Biochemist: The target is Drosophila melanogaster soluble guanylate cyclase 89Da (Gyc89Da): MYGMLYESVQHYVQEEYGVDIWRKVCHIIDCKHNSFKTHQIYPDKLMPDIAEALSACTGESFDFCMNFFGRCFVRFFSNFGYDKMIRSTGRYFCDFLQSIDNIHLIMRFTYPKMKSPSMQLTNMDDNGAVILYRSSRTGMSKYLIGQMTEVAREFYGLEIKAYVIESQNDISGGTAGPIKLTDGPLTVIVKYRLDFD

The starting antibody Fv, numbered sequentially along each chain, is: VH: EVQLVESGGGLVQPGGSLRLSCAASGFTFSKYWMHWLRQVPGKGPVWVSRIYSEGTSTTYADSVRGRFTISRDNANNTLFLQMNSLRADDTALYFCARVYKGSWYFDYWGQGTPVTVSS VL: EIVLTQSPVTLSVSPGERVTLSCRASQSVDSYLAWYQQKLGQGPRLLIYGASTRATDIPARFSGSGSETEFTLTISSLQSEDFAVYYCQQYDYWPYTFGQGTKLEIK

Predicted starting complex, target first:
């Protein structure tokens, strides 16, 4: 994952839990980085490792920590101008949902090694939407739920409930194991239901 | 200045319920994480529960998980602890406490409200 | 869970004396240790955090030191209002725990 994702985690962990908690997390995972470089690639395993360490330090569940990190990334968007990009997708949250794959394509001009999921809006109505998610990464469902929930709240003033309704080839149970990046035919497929308030 | 005042304690039979309240004043309540702790006479305090400033997350000690519910009303500067299925070993003086934002030590405590669970 | 053991359990002293209270952790808590004072009928009062940093409005006669597993609270010249029970608390790893207390009594 690009350092931008880990910068967001560091920033909001320090803001919500304090600098001392972040220092303890770094000690637990043997992280020697004083800061992350926005355009540098870091191991994907670092995200669940930070979540597990934060869970141990604070008593928050692993699932909560991963959800929180997804929200951190969304809150961090203004530092990179992505808040303007999201607002330009349209008036309604479903306009954003339809535009996610195009947003990822645009981001690849700045982040050419980005491995983005495919996210397809397959159904929508007045009460919600269904997203079909495809990725090479496992264990990211709570992170994505955090991202979607925070985008809806911050950009559209909409409270949503997001949850998994189907999954294939993903890690279940909320504990992320080692994330293996593969170019093989094995694809993580998840169907999310988003209920609008 | 900063004041935390607990109320709602009392005598209750095993299996009963109580709702504790903590009235906060002298600070911007909605910006602080709030905690409940309890203390048996002659022993140190024991942490019970925590709630985030906006009420988005709650955490509980294993001994109370599923029986106690922490909540807050930021409009009225009030913290709550709903205690269900009370046991004799829940007997204690209950404190609400404030955590300085970004810290894990308790900078202000209330005077405590006594809870006695006995038949 | 991390157990904090305070010693002595009770200490009888006279005003004006220098006192040292000990807190030992069952495993390292780095410097994530706080000290509290509790008087009868009152809630605890924060004295020290980060092992050695005085909280707001705490008199300079209170000082903390130590790291890892061994910590001390020192009162350099005991005042009459300092007779109370003192607790240490670790905040390194969940669940955050307190010591059993040291009672400071007038001799």
């Amino acid at each position: 994952m690009y350092g931008m994702l880990y910068e967001s985690v560091q920033h909001y962990v320090q803001e919500e839990y304090g600098v001392d908690i972040w220092r303890k997390v770094c000690h637990i995972i043997d992280c020697k980085h004083n800061s992350f470089k926005t355009h540098q690639i870091y191991p994907d395993k670092l995200m669940p490792d930070i979540a597990e360490a934060l869970s141990a330090c604070t008593g928050e569940s692993f699932d909560f920590c991963m959800n929180f990190f997804g929200r951190c990334f969304v809150r961090f968007f203004s530092n990179f101008g992505y808040d303007k990009m999201i607002r330009s997708t349209g008036r309604y949250f479903c306009d954003f949902l339809q535009s996610i794959d195009n947003i990822h394509l645009i981001m690849r001009f700045t982040y050419p090694k980005m491995k983005s999921p495919s996210m397809q809006l397959t159904n929508m109505d007045d009460n919600g939407a269904v997203i079909l998610y495809r990725s090479s990464r496992t264990g990211m469902s709570k992170y994505l739920i955090g991202q979607m929930t925070e985008v809806a709240r911050e950009f559209y003033g909409l409270e949503i409930k997001a949850y998994v309704i189907e999954s294939q080839n993903d890690i279940s149970g909320g504990t992320a194991g080692p994330i293996k990046l593969t170019d093989g035919p094995l694809t993580v497929i998840v169907k999310y239901r988003l209920d609008f308030d | 200045e900063v004041q935390l005042v607990e109320s709602g304690g009392g005598l209750v039979q095993p299996g009963g319920s109580l709702r504790l309240s903590c009235a906060a004043s002298g600070f911007t309540f909605s910006k602080y994480w709030m905690h409940w702790l309890r203390q048996v006479p002659g022993k140190g305090p024991v942490w019970v529960s925590r709630i985030y400033s906006e009420g988005t997350s709650t955490t509980y000690a294993d001994s109370v998980r599923g029986r106690f519910t922490i909540s807050r009303d930021n409009a009225n500067n009030t913290l709550f602890l709903q205690m269900n299925s009370l046991r004799a070993d829940d007997t204690a003086l209950y404190f609400c406490a404030r955590v300085y934002k970004g810290s894990w030590y308790f900078d202000y405590w209330g005077q405590g409200t006594p809870v006695t669970v006995s038949s | 869970e991390i157990v904090l053991t305070q010693s002595p359990v009770t200490l009888s002293v006279s005003p004006g004396e220098r006192v040292t209270l000990s807190c030992r952790a069952s495993q390292s808590v780095d410097s994530y240790l706080a000290w509290y004072q509790q008087k009868l009928g009152q809630g605890p009062r924060l004295l020290i955090y980060g092992a050695s940093t005085r909280a707001t409005d705490i008199p300079a006669r209170f000082s903390g030191s130590g790291s890892e597993t061994e910590f001390t609270l020192t009162i350099s010249s005991l005042q009459s209002e300092d007779f109370a029970v003192y607790y240490c608390q670790q905040y390194d790893y969940w669940p955050y725990t307190f010591g059993q207390g040291t009672k400071l009594e007038i001799k």

Structural biologist: Every structure and effect on binding here is computed, not measured.

Biochemist: With H: and L: marking the antibody's heavy and light chains, the first round changes H:threonine 58 to lysine, H:valine 99 to isoleucine and H:serine 103 to threonine. What happens?

Structural biologist: Predicted binding stays equally poor, so the starting design remains. Neither version settles convincingly on the target, leaving no contacts to interpret.

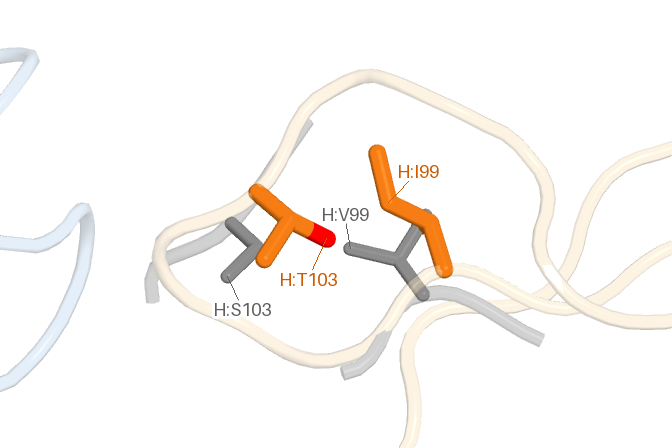
H:serine 103 to threonine and H:valine 99 to isoleucine, with old side chains gray and new ones orange; target residues, blue in close-ups, are too distant to appear. Only one of the repeated predictions is pictured each time, with dashes for its possible hydrogen bonds; the text follows the consensus of the predictions, so the two can differ.

Biochemist: What about H:glycine 102 to serine, L:aspartate 30 to tyrosine and L:tyrosine 91 to tryptophan?

Structural biologist: Predicted binding is no better, and the edits are dropped. Extra aromatic bulk in CDR-L1 and CDR-L3, alongside the CDR-H3 serine, yields no dependable placement.

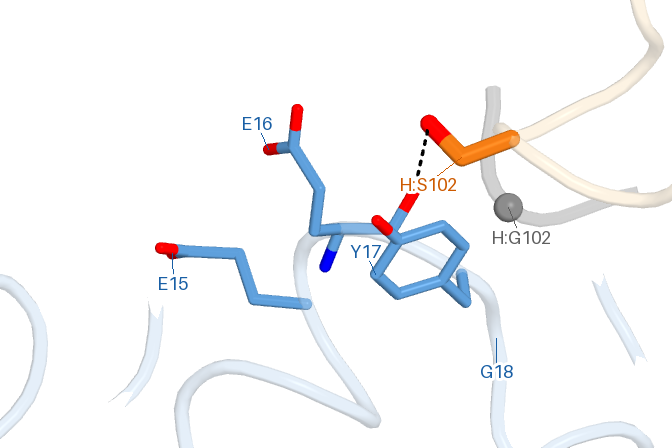
H:glycine 102 to serine, with target Glu15, Glu16, Tyr17 and Gly18.

Biochemist: And H:tyrosine 52 to phenylalanine, H:lysine 101 to asparagine and L:tyrosine 91 to valine?

Structural biologist: That is an equally poor predicted binder, so the start stands. Removing a hydroxyl, a charge and a ring leaves the binding site uncertain.

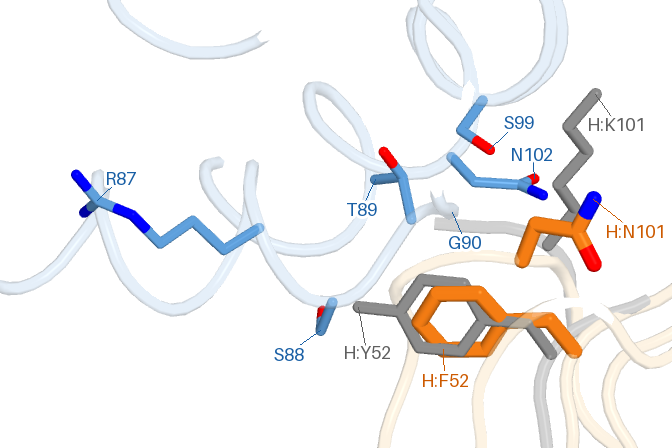
H:tyrosine 52 to phenylalanine and H:lysine 101 to asparagine, with the old binder overlaid on the new pose near target Arg87, Ser88, Thr89 and Asn102.

Biochemist: Next come H:glutamate 54 to aspartate, H:threonine 58 to lysine and L:glycine 50 to lysine.

Structural biologist: Predicted binding remains just as poor, although this becomes the best design so far and all three edits carry forward. CDR-H2 and CDR-L2 each gain a positive charge, but no reliable contacts show an advantage.

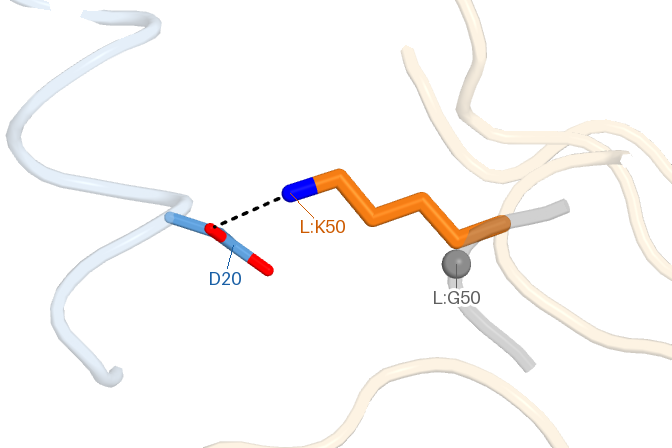
L:glycine 50 to lysine, with target Asp20.

Biochemist: How do H:lysine 101 to histidine and L:tryptophan 94 to threonine fare?

Structural biologist: They leave predicted binding where it is and are not kept. With the antibody's position still unresolved, this says little about either side chain.

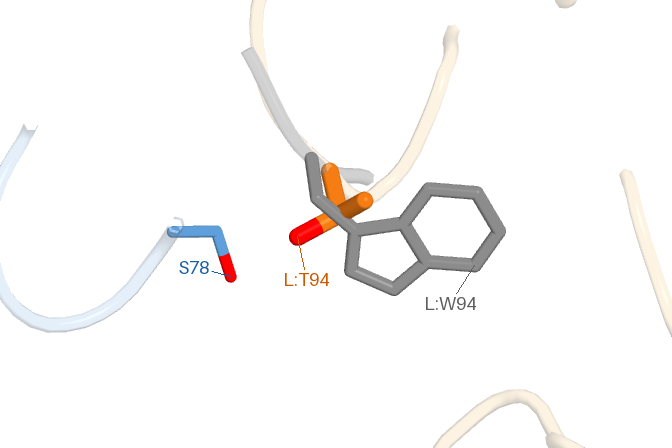
L:tryptophan 94 to threonine, with the old binder overlaid on the new pose near target Ser78.

Biochemist: What follows from H:serine 57 to arginine, H:lysine 58 back to threonine and H:threonine 59 to asparagine?

Structural biologist: Predicted binding is far stronger, making this the best design so far. A defined interface appears. In CDR-H2, H:Arg57 forms a salt bridge with Glu60, in a target loop, and lies against the target's helical Phe64. H:Asn59 hydrogen-bonds to the same glutamate, while H:Thr58 makes no lasting contact.

A positive charge and an amide around one carboxylate plausibly anchor the loop, though the three edits cannot be credited separately.

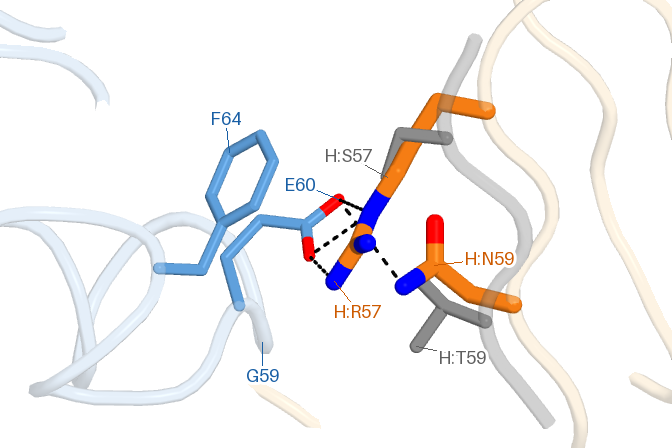
H:serine 57 to arginine and H:threonine 59 to asparagine, with target Gly59, Glu60 and Phe64.

Biochemist: The next round combines H:tyrosine 52 to valine, H:arginine 57 to glycine, H:lysine 101 to asparagine, L:aspartate 92 to asparagine and L:tyrosine 93 to proline.

Structural biologist: This is a far poorer predicted binder, with no reliable placement, and it is discarded. Beforehand, H:Tyr52 hydrogen-bonds to target Tyr17 and Glu60, while H:Arg57 and H:Lys101 pair with target Glu60 and Glu16, respectively. L:Tyr93 rests against target Ile28 and Ala56, and L:Asp92 only grazes the surface.

The replacements remove two positive charges and two rings, probably undoing both charge pairing and packing. Each edit's share is unknown.

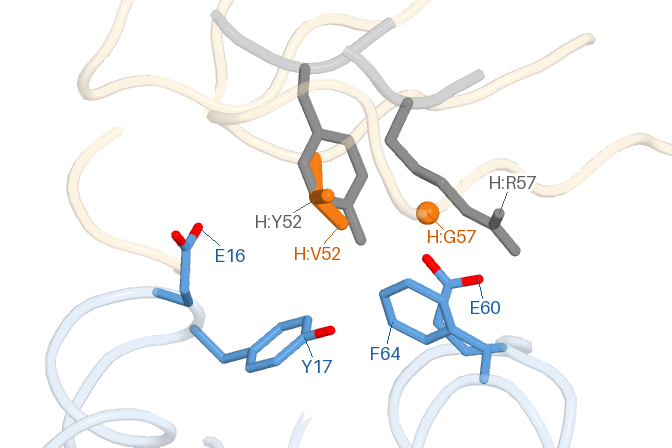
H:tyrosine 52 to valine and H:arginine 57 to glycine, with target Glu16, Tyr17, Glu60 and Phe64.

Biochemist: What about H:valine 99 to alanine with L:lysine 50 to glycine?

Structural biologist: The pair is predicted to diminish binding sharply and is dropped. In the best design so far, L:Lys50 forms a salt bridge with Asp20 on a target helix, despite the like charge of target Arg23 nearby. Glycine cannot supply that bridge, which may explain why the placement becomes uncertain. H:Val99 has no persistent target contact, but could support CDR-H3.

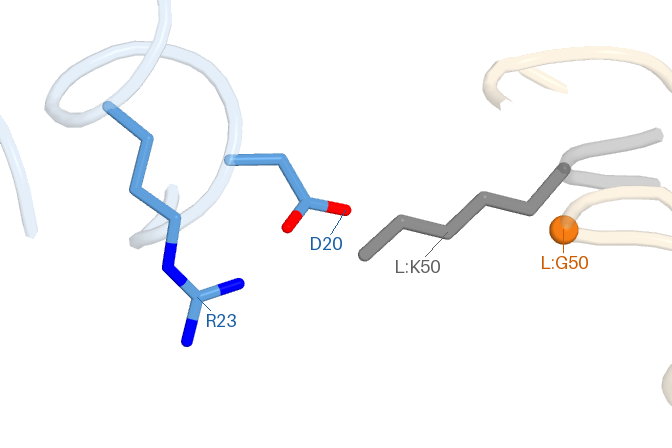
L:lysine 50 to glycine, with target Asp20 and Arg23.

Biochemist: And H:lysine 101 to arginine, H:tryptophan 104 to isoleucine, L:tyrosine 32 to aspartate and L:tryptophan 94 to tyrosine?

Structural biologist: Predicted binding is much weaker, so none is retained. Before the edits, H:Trp104 covers target Tyr17, Ile21 and Thr58 and hydrogen-bonds to that tyrosine's backbone. L:Tyr32 lies against target Asp20 and Lys24, and L:Trp94 against target Thr58 and Gly59. Afterwards, no arrangement is trustworthy.

Isoleucine lacks tryptophan's broad ring and hydrogen-bond donor, and the new aspartate might repel target Asp20. Those are plausible causes, but the two milder edits could also contribute.

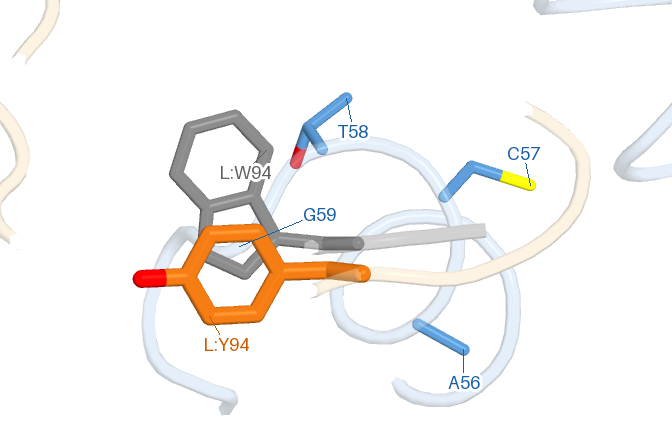
L:tryptophan 94 to tyrosine, with target Ala56, Cys57, Thr58 and Gly59.

Biochemist: How does H:valine 99 to glycine do alongside L:lysine 50 to glycine?

Structural biologist: It gives a much poorer predicted binder, which is set aside. The defined interface disappears again. Losing the bridge to target Asp20 could be responsible, as could a more flexible CDR-H3.

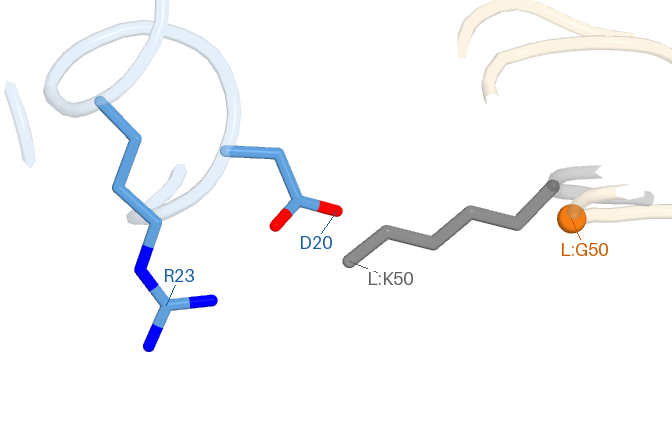
L:lysine 50 to glycine, beside target Asp20 and Arg23.

Biochemist: Suppose the edits are H:valine 99 to alanine, H:serine 103 to histidine and L:lysine 50 to glycine.

Structural biologist: Predicted binding is again far weaker, and the best design so far stays. This time the complex is interpretable, and none of the three new residues holds a target contact. The bridge to target Asp20 is gone. So are H:Tyr52's hydrogen bond to target Tyr17, H:Lys101's bridge to target Glu16 and L:Tyr93's contact with target Ala56.

L:Lys50 may therefore steady the wider interface, although each of these rounds also shrinks H:Val99.

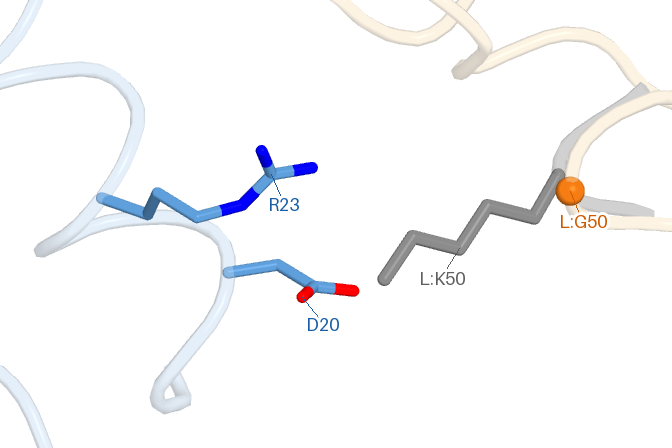
L:lysine 50 to glycine, shown with target Asp20 and Arg23.

Biochemist: What comes of H:threonine 56 to lysine, H:valine 99 to threonine, H:serine 103 to histidine, L:glutamine 89 to leucine and L:tyrosine 93 to phenylalanine?

Structural biologist: Together they are predicted to boost binding, and all five enter the best design so far. Of the new residues, only L:Phe93 consistently touches the target, keeping the tyrosine's contact with Ile28 but not Ala56. Elsewhere, target Tyr17 now hydrogen-bonds to H:Arg57 instead of H:Tyr52.

Phenylalanine suits a nonpolar partner like isoleucine, and the other edits might adjust loop shape or charge. The contacts alone do not explain the gain.

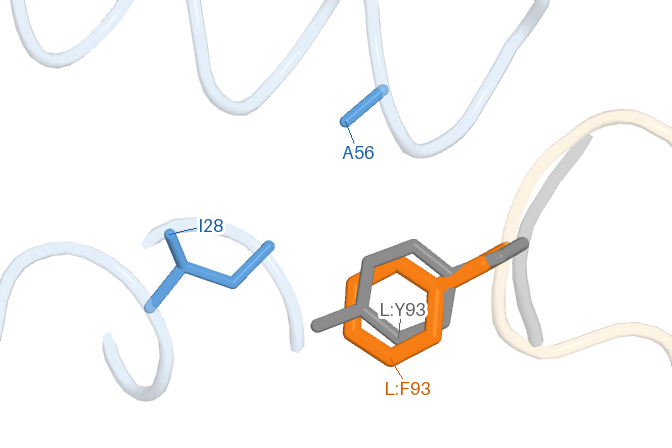
L:tyrosine 93 to phenylalanine, with target Ile28 and Ala56.

Biochemist: And H:threonine 58 to isoleucine alone?

Structural biologist: Predicted binding is about the same, and threonine stays. Neither side chain engages the target, which probably explains the indifference. L:Lys50 is no longer close to target Arg23, without evident benefit.

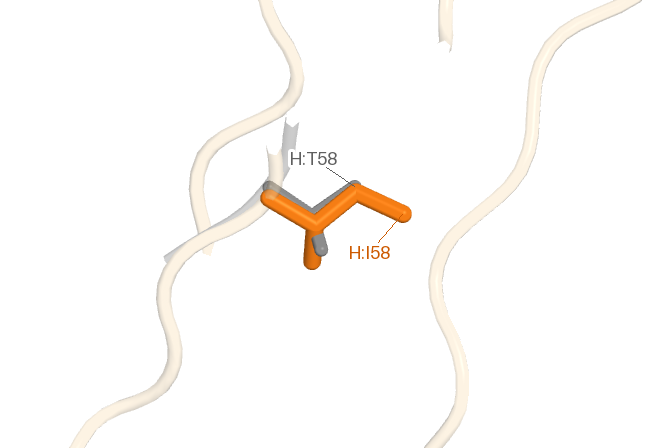
H:threonine 58 to isoleucine, with no target residue near enough to draw.

Biochemist: What about H:asparagine 59 to lysine, H:lysine 101 to tyrosine and H:tryptophan 104 to lysine?

Structural biologist: They are predicted to diminish binding greatly and are not kept. The original residues provide a hydrogen bond to target Glu60, contact with target Glu16 and the ring spanning target Tyr17, Ile21 and Thr58. The variant has no credible placement. Lysine seems a poor substitute on that largely nonpolar patch, though this round does not isolate it.

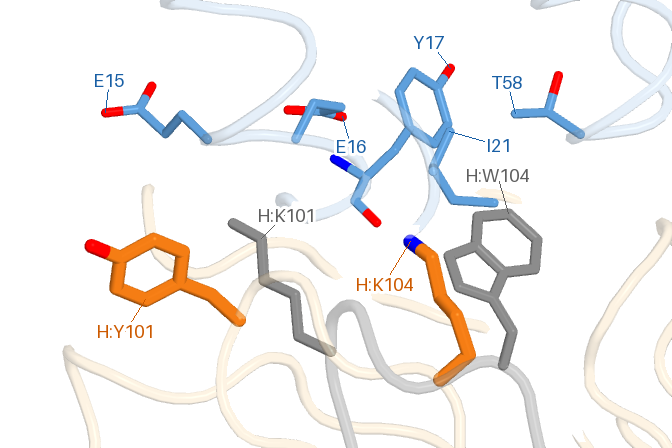
H:tryptophan 104 to lysine and H:lysine 101 to tyrosine, with target Glu16, Tyr17, Ile21 and Thr58.

Biochemist: Which design is best overall?

Structural biologist: The one from round twelve, a far better predicted binder than the start, with a moderately confident interface: VH: EVQLVESGGGLVQPGGSLRLSCAASGFTFSKYWMHWLRQVPGKGPVWVSRIYSDGKRTNYADSVRGRFTISRDNANNTLFLQMNSLRADDTALYFCARTYKGHWYFDYWGQGTPVTVSS VL: EIVLTQSPVTLSVSPGERVTLSCRASQSVDSYLAWYQQKLGQGPRLLIYKASTRATDIPARFSGSGSETEFTLTISSLQSEDFAVYYCLQYDFWPYTFGQGTKLEIK

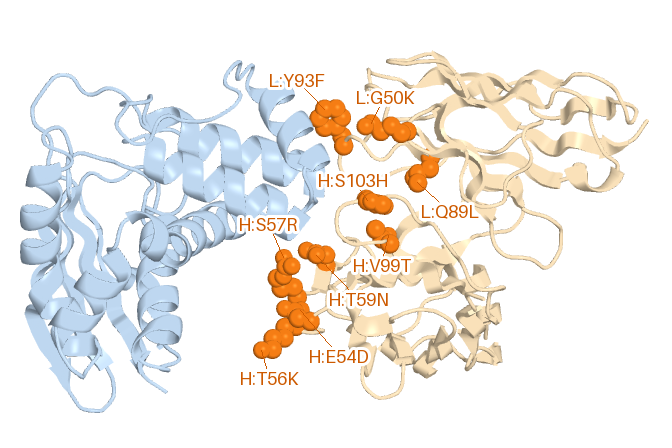
The whole final complex, with the target pale blue, the binder pale orange and side chains that differ from the start as orange spheres.

Biochemist: So what does this target want from a binder?

Structural biologist: The predictions favor positive charges and hydrogen-bond donors facing its acidic residues. Target Glu60 takes a salt bridge from H:Arg50 and hydrogen bonds from H:Tyr52 and H:Asn59. In this design H:Arg57 bridges to target Glu16, which H:Lys101 also touches, and L:Lys50 pairs with target Asp20.

They also favor aromatic rings against the target's helices: H:Trp33, H:Tyr52 and H:Trp104 around Tyr17, L:Tyr32 on Asp20 and Lys24, L:Phe93 on Ile28, and L:Trp94 on Thr58. Hydrogen bonds to the target's backbone at Ala56, Cys57 and Thr58 complete the modelled fit.

They argue against stripping those positive charges, replacing H:Trp104 with a nonaromatic residue or putting an acid beside target Asp20, although all of that evidence comes from combined edits.